An antibody Fv against a YybH family protein from Ruegeria

A loop phenylalanine, set among aspartates and glutamates, was the most distinctive residue of the binding site on this YybH family protein from Ruegeria. All structures and binding outcomes here were computed predictions, not measurements.

Target: MYDGKTMRMAVRDELDKLFEDYLIAYRQADADGCAAMYSVEAQLFSPFGSATGRKAIAELHRDWFTEGTENKSLTVLDSGQSGNLAWCLASFSEGEAAENGVSLNVLERQANGTWLIQMSSLNES

Starting Fv: VH: QVQLQESGPGLVKPSETLSLTCTVSGFSASKSDVHWVRQAPGKGLEWLGVIFYTGRTNYNTPFTSRLTISVDTSKNQFSLKLSSVTAADTAVYYCARRKWKTIEHWGQGTLVTVSS VL: EIVLTQSPDFQSVTPKEKVTITCRASQSVSIRLHWYQQKPDQSPKLLIKHATTLASGIPSRFSGSGSGTDFTLTINSLEAEDAATYYCQQNRSKPYTFGQGTKLEIK

This is the structural model for those sequences.
Amino acid sequence: MYDGKTMRMAVRDELDKLFEDYLIAYRQADADGCAAMYSVEAQLFSPFGSATGRKAIAELHRDWFTEGTENKSLTVLDSGQSGNLAWCLASFSEGEAAENGVSLNVLERQANGTWLIQMSSLNES
Amino acid sequence: QVQLQESGPGLVKPSETLSLTCTVSGFSASKSDVHWVRQAPGKGLEWLGVIFYTGRTNYNTPFTSRLTISVDTSKNQFSLKLSSVTAADTAVYYCARRKWKTIEHWGQGTLVTVSS
Amino acid sequence: EIVLTQSPDFQSVTPKEKVTITCRASQSVSIRLHWYQQKPDQSPKLLIKHATTLASGIPSRFSGSGSGTDFTLTINSLEAEDAATYYCQQNRSKPYTFGQGTKLEIK
């Protein structure tokens, strides 16, 4: 419960919402929507391509969408916060039970109170 | 262990239908994209098409009128039918699984000869 | 459709040499370019995915580079078992296409 003086809720709930919004954009093949979850100068590293900056991250997602966007899954496994910095570990898959990956994300809370991804590293499980 | 194995008749007569199965293990056919690729003797690789885990298909342009790719998820099997074959359809036929946006796990291939 | 043109078509090589094979796409494929190795009477084997990423179990003497239209596969110290035909493949745009192949033989 938040009433203006209460410590914020655990960052986990906020990150769950962020990744739910990311998945909605992903399933709609909305590259700019996916990239909007990242800061302007964010870095994304993955075995499927790497990108620096929001514009390049959008381009990378356009590449990823060419194989399809349905049934993408992503679940936050763990998270933590220190001040305006957060981290989270998330699992993801593209609809095959044996084909899983894990991402580590570093996020920064913005002046308007929202979280943006500053750095993301995707790894095969 | 992920495995794919193609099977079917090795000889097909011209104008008839080439029919192959791909039996898979180590992954679920209901949650996987499978591609078919062929290779004429002494020639390079030719992509034929894909069946996505959703059941949708996409075929290489020259084959759109002759090719059918399907799946029977209860048998963990994929099928390929190519109608109206000619000698030009003589090739080794492979099925292969998509992983991480690439074609990674291939069957051993099966040679189909189209001859009278 | 996107045409992939490999160079050279054939190369006779000596063990321990550095070998490069090129693949040129008729239009940009971004990083959606992959390399396969095929030995006689075997199915293709994925070597490099997404232009630069080594596939699982592939020796570190193999590497890939490039993006857009120009790509290179490098074998830094050729071994006898590397005699094979190498194909590039794109999956940026359907239909997916393969290069014509580059055959490497040991001198």

Numbering is sequential along each chain. Binder residues are marked VH or VL, and unmarked residues belong to the target.

At the start, VH Trp100 in CDR-H3 lay against Phe48, Phe92 and their neighbours, while basic side chains from both chains paired with Asp63, Glu67, Glu94 and Glu124. Each variant was made from the best design so far, called the template.

1. The predicted affinity of VH Lys31Ser/Asn58Ser/Lys99Tyr with VL Arg92Tyr came out behind that of the starting Fv. VL Arg92 had formed a salt bridge with Asp63 and VH Lys99 had rested against Glu99, while the other positions made no lasting contact. The variant could not be placed reliably. Removing positive charge beside acidic residues was a plausible cost.

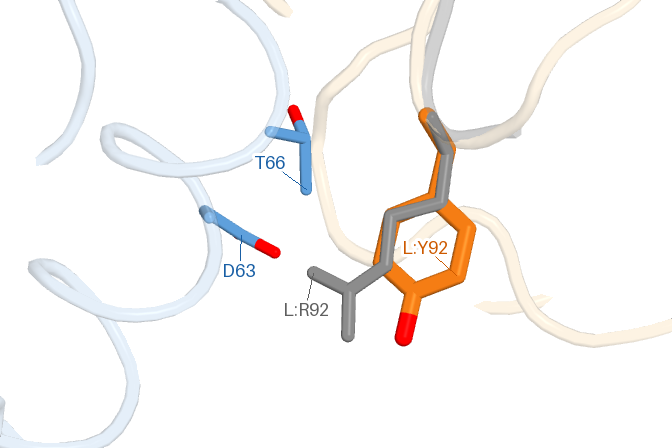
VL Arg92Tyr overlaid on the template's pose near Asp63 and Thr66, with the old side chain gray, the new one orange and target residues blue. In every panel, a dashed line is a polar contact in that particular model; a bond that most other predictions lack is treated as absent in the text.

2. The VH Lys31Arg/Trp100Phe variant lost predicted affinity. The VH Trp100 indole had contacted Phe48, Phe92, Glu99, Asn100, Gly101 and Glu124, whereas VH Lys31 had no steady partner. No dependable binding mode emerged, but the smaller phenyl ring may have been unable to span that surface.

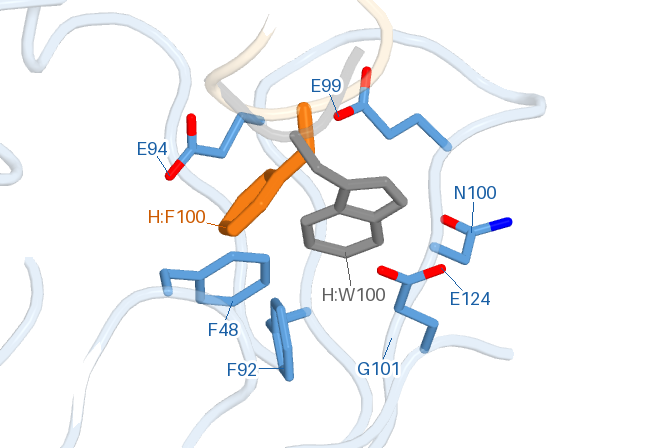
VH Trp100Phe overlaid on the template's pose, with Phe48, Phe92, Glu99 and Glu124.

3. Following VH Trp100Leu with VL Asn91Tyr, computed affinity decreased. Leucine kept hydrophobic character but gave up the broad, flat face that had met Phe48 and Phe92. Tyrosine added bulk where VL Asn91 had only grazed Glu67. Either could have hurt, and the modelled complex was too uncertain to tell them apart.

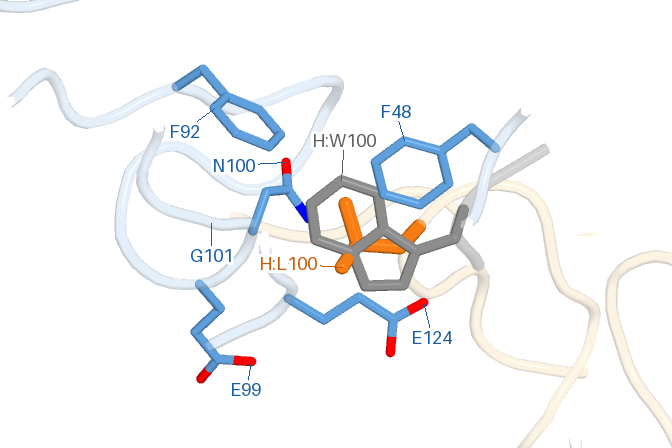
VH Trp100Leu among Phe48, Phe92, Asn100 and Glu124.

4. The modelled affinity of VH Phe52Gln/Trp100Phe with VL Ser30His/Lys49Tyr fell behind the template's. Besides shrinking the indole, this set removed the salt bridge from framework residue VL Lys49 to Glu124. VH Phe52 and VL Ser30 had offered little or no contact. The variant's orientation was unresolved.

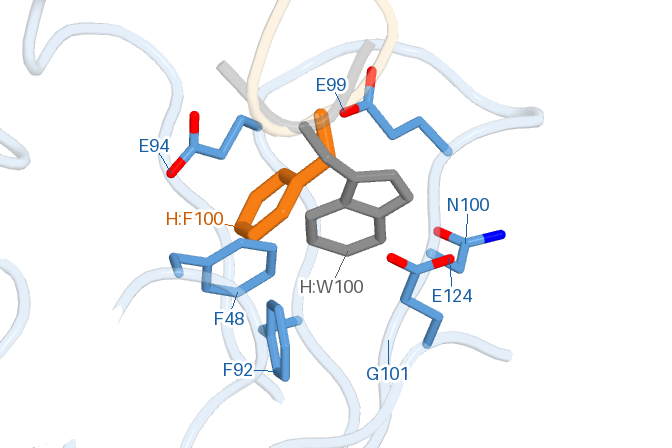
VH Trp100Phe superposed on the template's pose beside Phe48, Phe92, Glu94 and Glu124.

5. The VH Arg97Lys/Arg98Tyr variant gained a great deal of predicted affinity and became the template. In CDR-H3, VH Tyr98 lay against Glu67 and hydrogen-bonded to it, replacing the arginine's salt bridge, while VH position 97 stayed off the target. VH Lys101 gained contact with Phe48, and VL Tyr96 lost its hydrogen bond to Glu67. Together the substitutions may have seated the loop better.

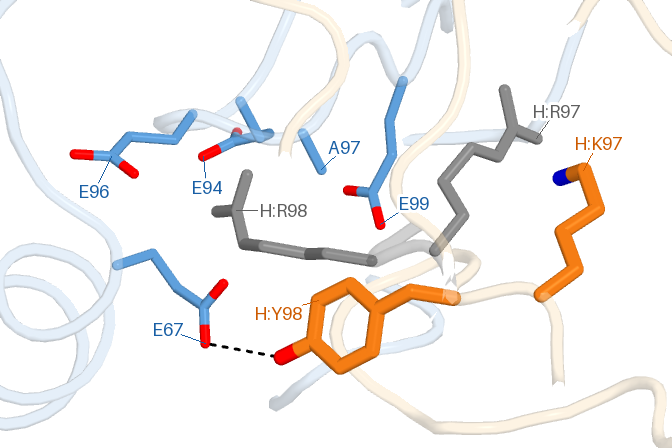
VH Arg97Lys/Arg98Tyr with Glu67, Glu94 and Glu99.

6. With VH Trp100Tyr and VL Arg92Pro, predicted affinity decreased sharply from the new template's. There, VH Trp100 had met Phe48 and Phe92 and hydrogen-bonded to Glu124, and VL Arg92 had engaged Asp63 and Thr66. No convincing complex was obtained. Tyrosine may have matched the indole's geometry poorly, while proline removed a charge and could have distorted CDR-L3.

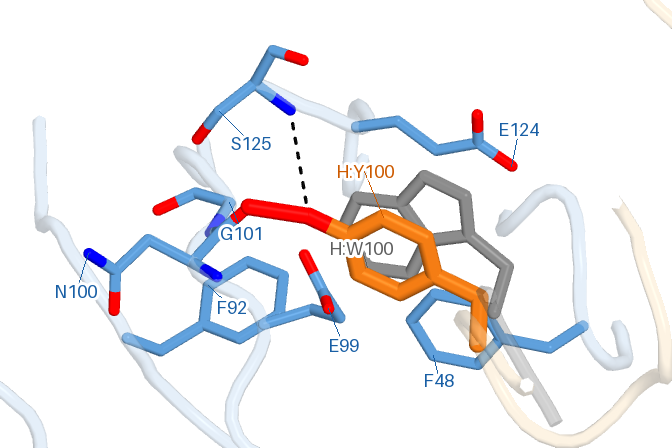
VH Trp100Tyr with Phe48, Phe92, Glu99 and Glu124.

7. The computed affinity of VH Asp33Val/Lys99Tyr came out far behind. VH Lys99 had by now been paired with Glu124, a salt bridge that tyrosine could not supply. VH Asp33 in CDR-H1 had lightly touched Glu96 and Ala97, and valine removed its polar group. The variant's own contacts could not be assigned.

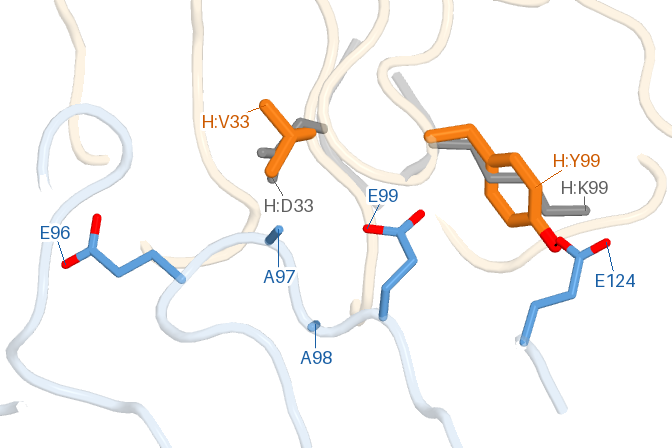
VH Asp33Val/Lys99Tyr beside Glu96, Ala97, Glu99 and Glu124.

8. The variant carrying VH Arg56Glu and VL Arg32Tyr suffered a large loss of predicted affinity. VL Arg32 had gripped the target helix, forming salt bridges with Asp63 and Glu67 and a hydrogen bond with Thr66. VH Arg56 had no stable contact, but reversing its charge may have added repulsion from the acidic site. The Fv found no well-defined position.

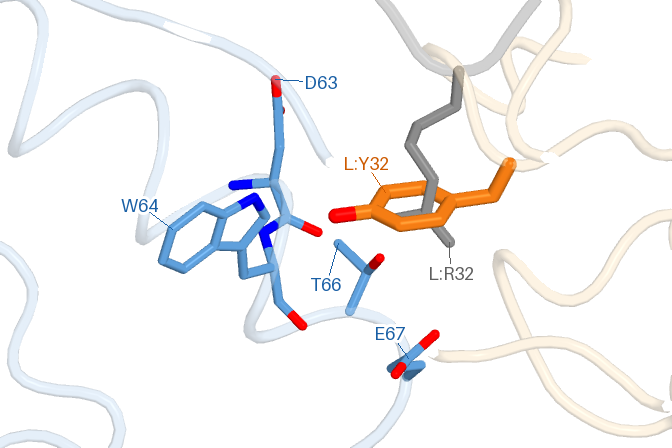
VL Arg32Tyr with Asp63, Trp64, Thr66 and Glu67.

9. After VH Arg56Gln with VL Ser30Lys, modelled affinity decreased steeply. VL Ser30 had brushed Asp63, yet the lysine found no steady partner, and VH position 56 remained out of contact. VL Arg92 also slipped away from Thr66. These small changes did not explain so large a drop.

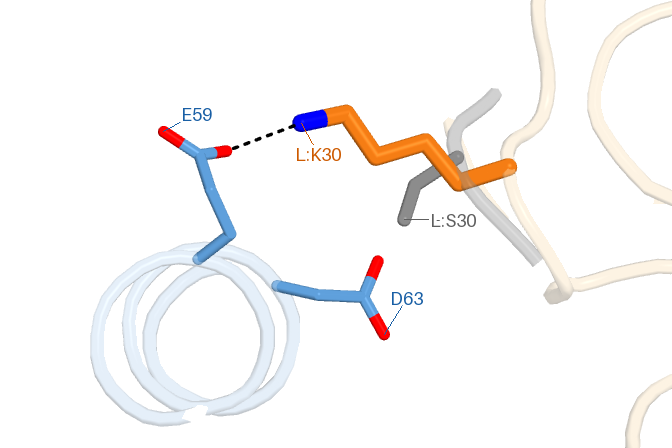
VL Ser30Lys near Glu59 and Asp63.

10. The predicted affinity of VH Trp100Arg with VL Thr53Val came out far behind the template's. VL Thr53 had only skimmed Pro47. Arginine at VH position 100 offered a charge to complement Glu99 and Glu124, but probably could not replace the indole against Phe48 and Phe92. There was no trustworthy structure to confirm this.

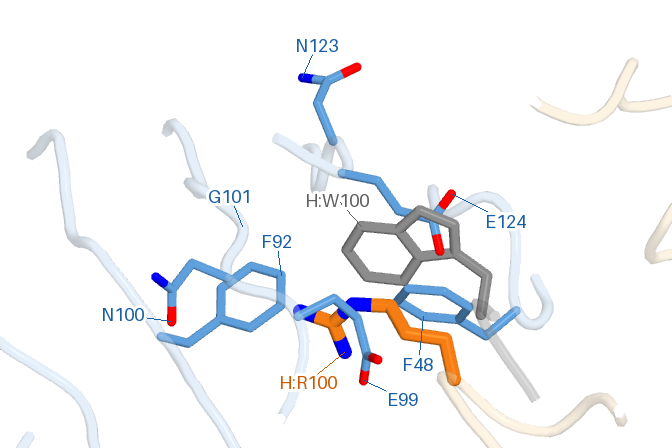
VH Trp100Arg among Phe48, Phe92, Glu99 and Glu124.

11. The variant combining VH Tyr98Gln/Trp100Phe with VL Ile31Ser/Thr52Ser lost heavily in computed affinity. It gave up both the ring against Glu67 and the indole hydrogen bond to Glu124. VL Ile31 had sat loosely near Phe48 and Leu60, and VL Thr52 had been free of the target. With the binding mode undefined, the loss could not be apportioned.

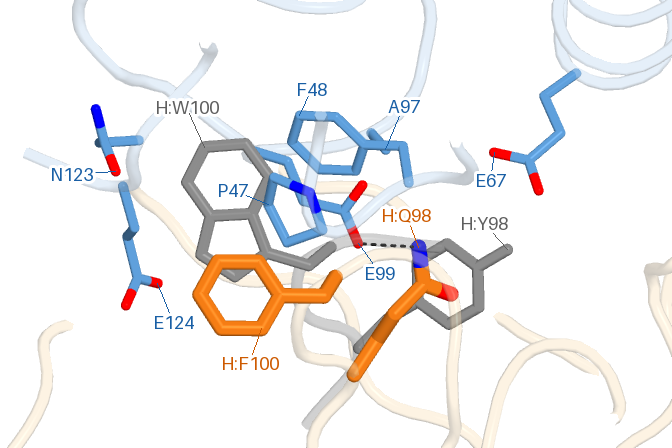
VH Tyr98Gln/Trp100Phe with Phe48, Glu67, Glu99 and Glu124.

12. Following VH Asp33Ser/Tyr98Ser/Trp100Phe with VL Arg92Lys, expected affinity decreased greatly. Lysine retained the charge that VL Arg92 had presented to Asp63, but the VH side chains facing Ala97, Glu67 and the target phenylalanines all became smaller. That may have left the interface underfilled, although the variant could not be positioned with confidence.

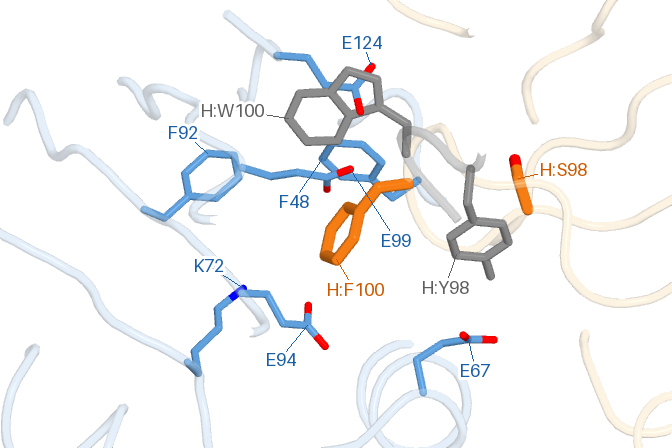
VH Tyr98Ser/Trp100Phe with Phe48, Glu67, Phe92 and Glu124.

13. The modelled affinity of VH Arg56Phe with VL Ile31Glu trailed the template's by a wide margin. VL Ile31 had made glancing contact with Phe48, Gly49, Leu60 and Asp63, a partly hydrophobic, partly acidic patch likely to disfavor a carboxylate. Replacing the unpaired VH Arg56 reduced the positive charge further. No reliable complex resulted.

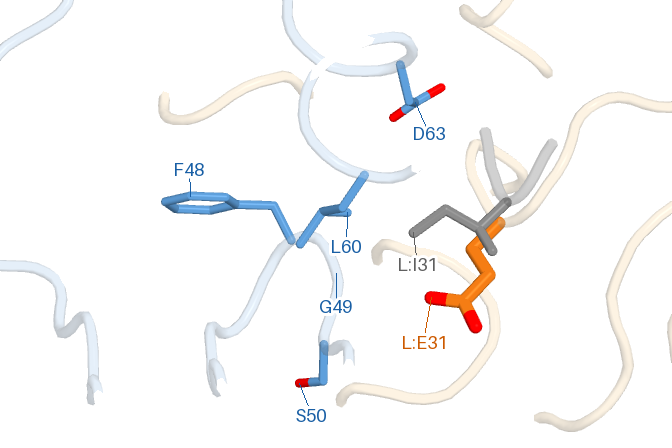
VL Ile31Glu beside Phe48, Gly49, Leu60 and Asp63.

14. The variant with VH Tyr53Arg and VL Lys49Trp lost much of its predicted affinity. VH Tyr53 in CDR-H2 had lain along Glu96, Ala97 and Ala98, and VL Lys49 had paired with Glu124. The new arrangement was uncertain, but losing a flat ring from that loop and exchanging a charge for bulk could each have contributed.

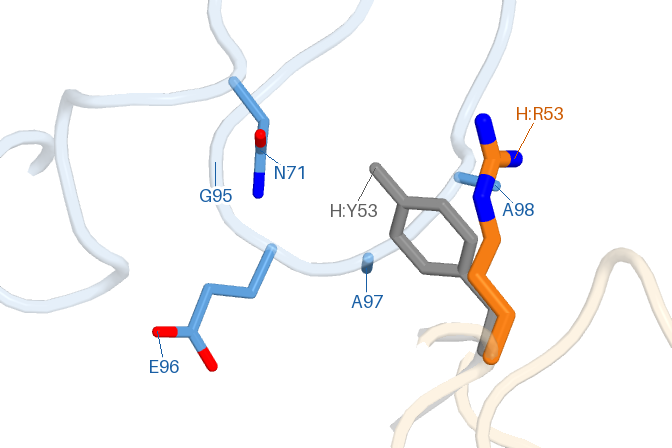
VH Tyr53Arg overlaid on the template's pose, with Gly95, Glu96, Ala97 and Ala98.

15. With VH Tyr98Arg and VL Thr53Ala, computed affinity decreased. VH Arg98 bound the side chain and backbone of Glu94, whereas the tyrosine had engaged Glu67. VL Ala53 settled against Pro47, VH Lys31 reached Glu96, VL Ile31 met Gly49 and VL Asn91 hydrogen-bonded to Glu67. However, VH Lys101 left Phe48 and VL Arg92 left Thr66. The new contacts apparently did not make up for those surrendered.

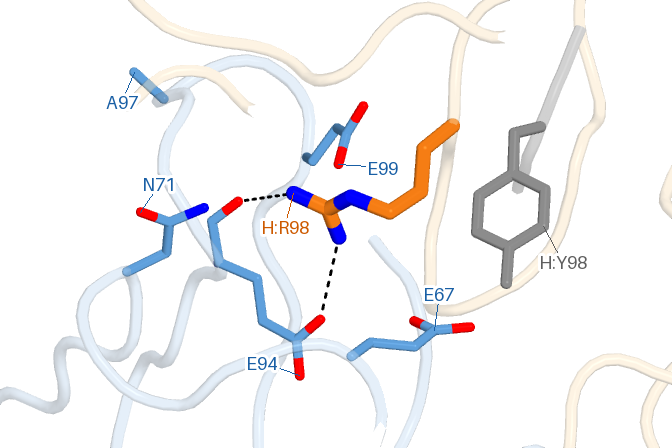
VH Tyr98Arg with Glu67, Glu94 and Glu99.

16. The predicted affinity of VH Glu104Asp with VL Ser30Phe came out ahead, and this variant became the template. Where serine had scarcely reached Asp63, VL Phe30 lay against Glu59, Leu60 and Asp63 on the helix. VH position 104 made no steady contact before or after. VH Tyr53 gained a hydrogen bond to the Gly95 backbone, and VH Lys101 lost its salt bridge to Glu94. Covering the helix's nonpolar surface was a plausible benefit, though neither substitution was tested alone.

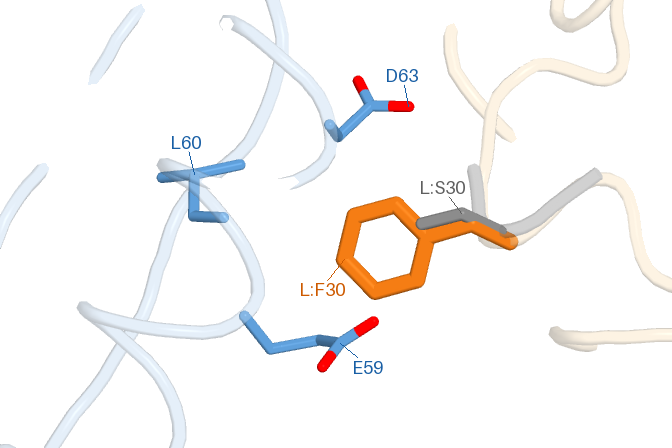
VL Ser30Phe with Glu59, Leu60 and Asp63.

17. The variant carrying VH Lys97Arg/Tyr98Arg/Thr102Ala and VL Asn91Gly gained predicted affinity and was kept. VH Arg98 now bridged Glu67 and Glu99, replacing the tyrosine's hydrogen bond, while the other substituted positions stayed off the target. VL Arg32 gained a hydrogen bond to the Phe48 backbone, and VH Phe52 shifted from Glu96 to Ala97. Packing was lost between VH Tyr53 and Gly95 and between VH Lys101 and Trp64. Since designs with VH Arg98 had earlier trailed the one with tyrosine, its value probably depended on context, perhaps on room left by the new alanine and glycine.

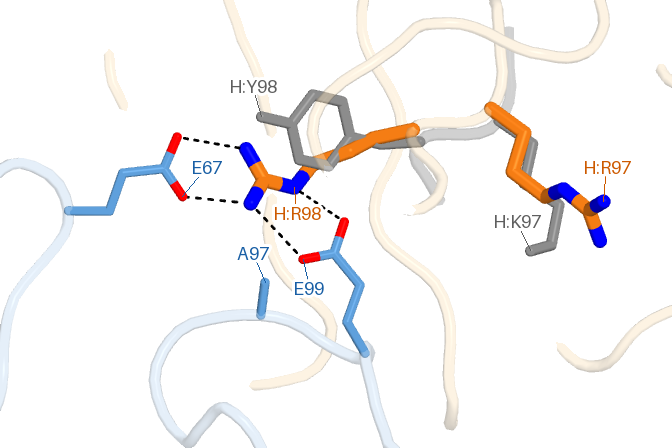
VH Lys97Arg/Tyr98Arg with Glu67, Ala97 and Glu99.

Variant 17 was the best design overall, with predicted binding far better than the starting Fv's and a confidently modelled interface. Because VH positions 97 and 98 had reverted to arginine, its net substitutions were VH Thr102Ala/Glu104Asp and VL Ser30Phe/Asn91Gly.

Final Fv: VH: QVQLQESGPGLVKPSETLSLTCTVSGFSASKSDVHWVRQAPGKGLEWLGVIFYTGRTNYNTPFTSRLTISVDTSKNQFSLKLSSVTAADTAVYYCARRKWKAIDHWGQGTLVTVSS VL: EIVLTQSPDFQSVTPKEKVTITCRASQSVFIRLHWYQQKPDQSPKLLIKHATTLASGIPSRFSGSGSGTDFTLTINSLEAEDAATYYCQQGRSKPYTFGQGTKLEIK

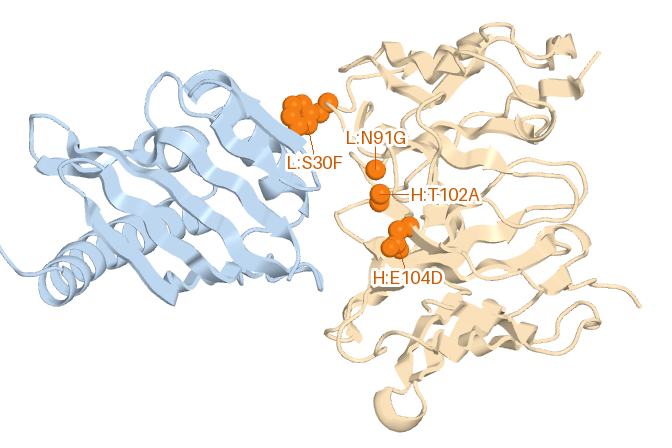
The whole final complex, with the target pale blue, the binder pale orange and side chains that differ from the start as orange spheres.

The predictions favored an aromatic centre surrounded by well-placed positive charges. At the centre was VH Trp100, covering Pro47, Phe48 and Phe92 and hydrogen-bonding to Glu124, with VL His50 also against Phe48. Around it, VH Arg98 and VH Lys101 paired with Glu67, the former also with Glu99. VH Lys99 met Glu124, VH Arg56 met Glu96, and VL Arg32 and VL Arg92 converged on Asp63. Tyrosine also served at VH position 98 in a different context. At the edges the favored design used rings: VL Phe30 on the helix, and VH Phe52 and VH Tyr53 on the loop around Ala97, where VH Asp33 hydrogen-bonded to the Ala98 backbone.

The predictions disfavored every variant that replaced VH Trp100, whether with phenylalanine, tyrosine, leucine or arginine. The same held for those that replaced VH Arg56, VH Lys99, VL Arg32, VL Lys49 or VL Arg92, or introduced glutamate. Positive charge alone seemed insufficient, since lysine at VL position 30 found no partner. All substitutions were made in groups, so these preferences for single positions remained inferences.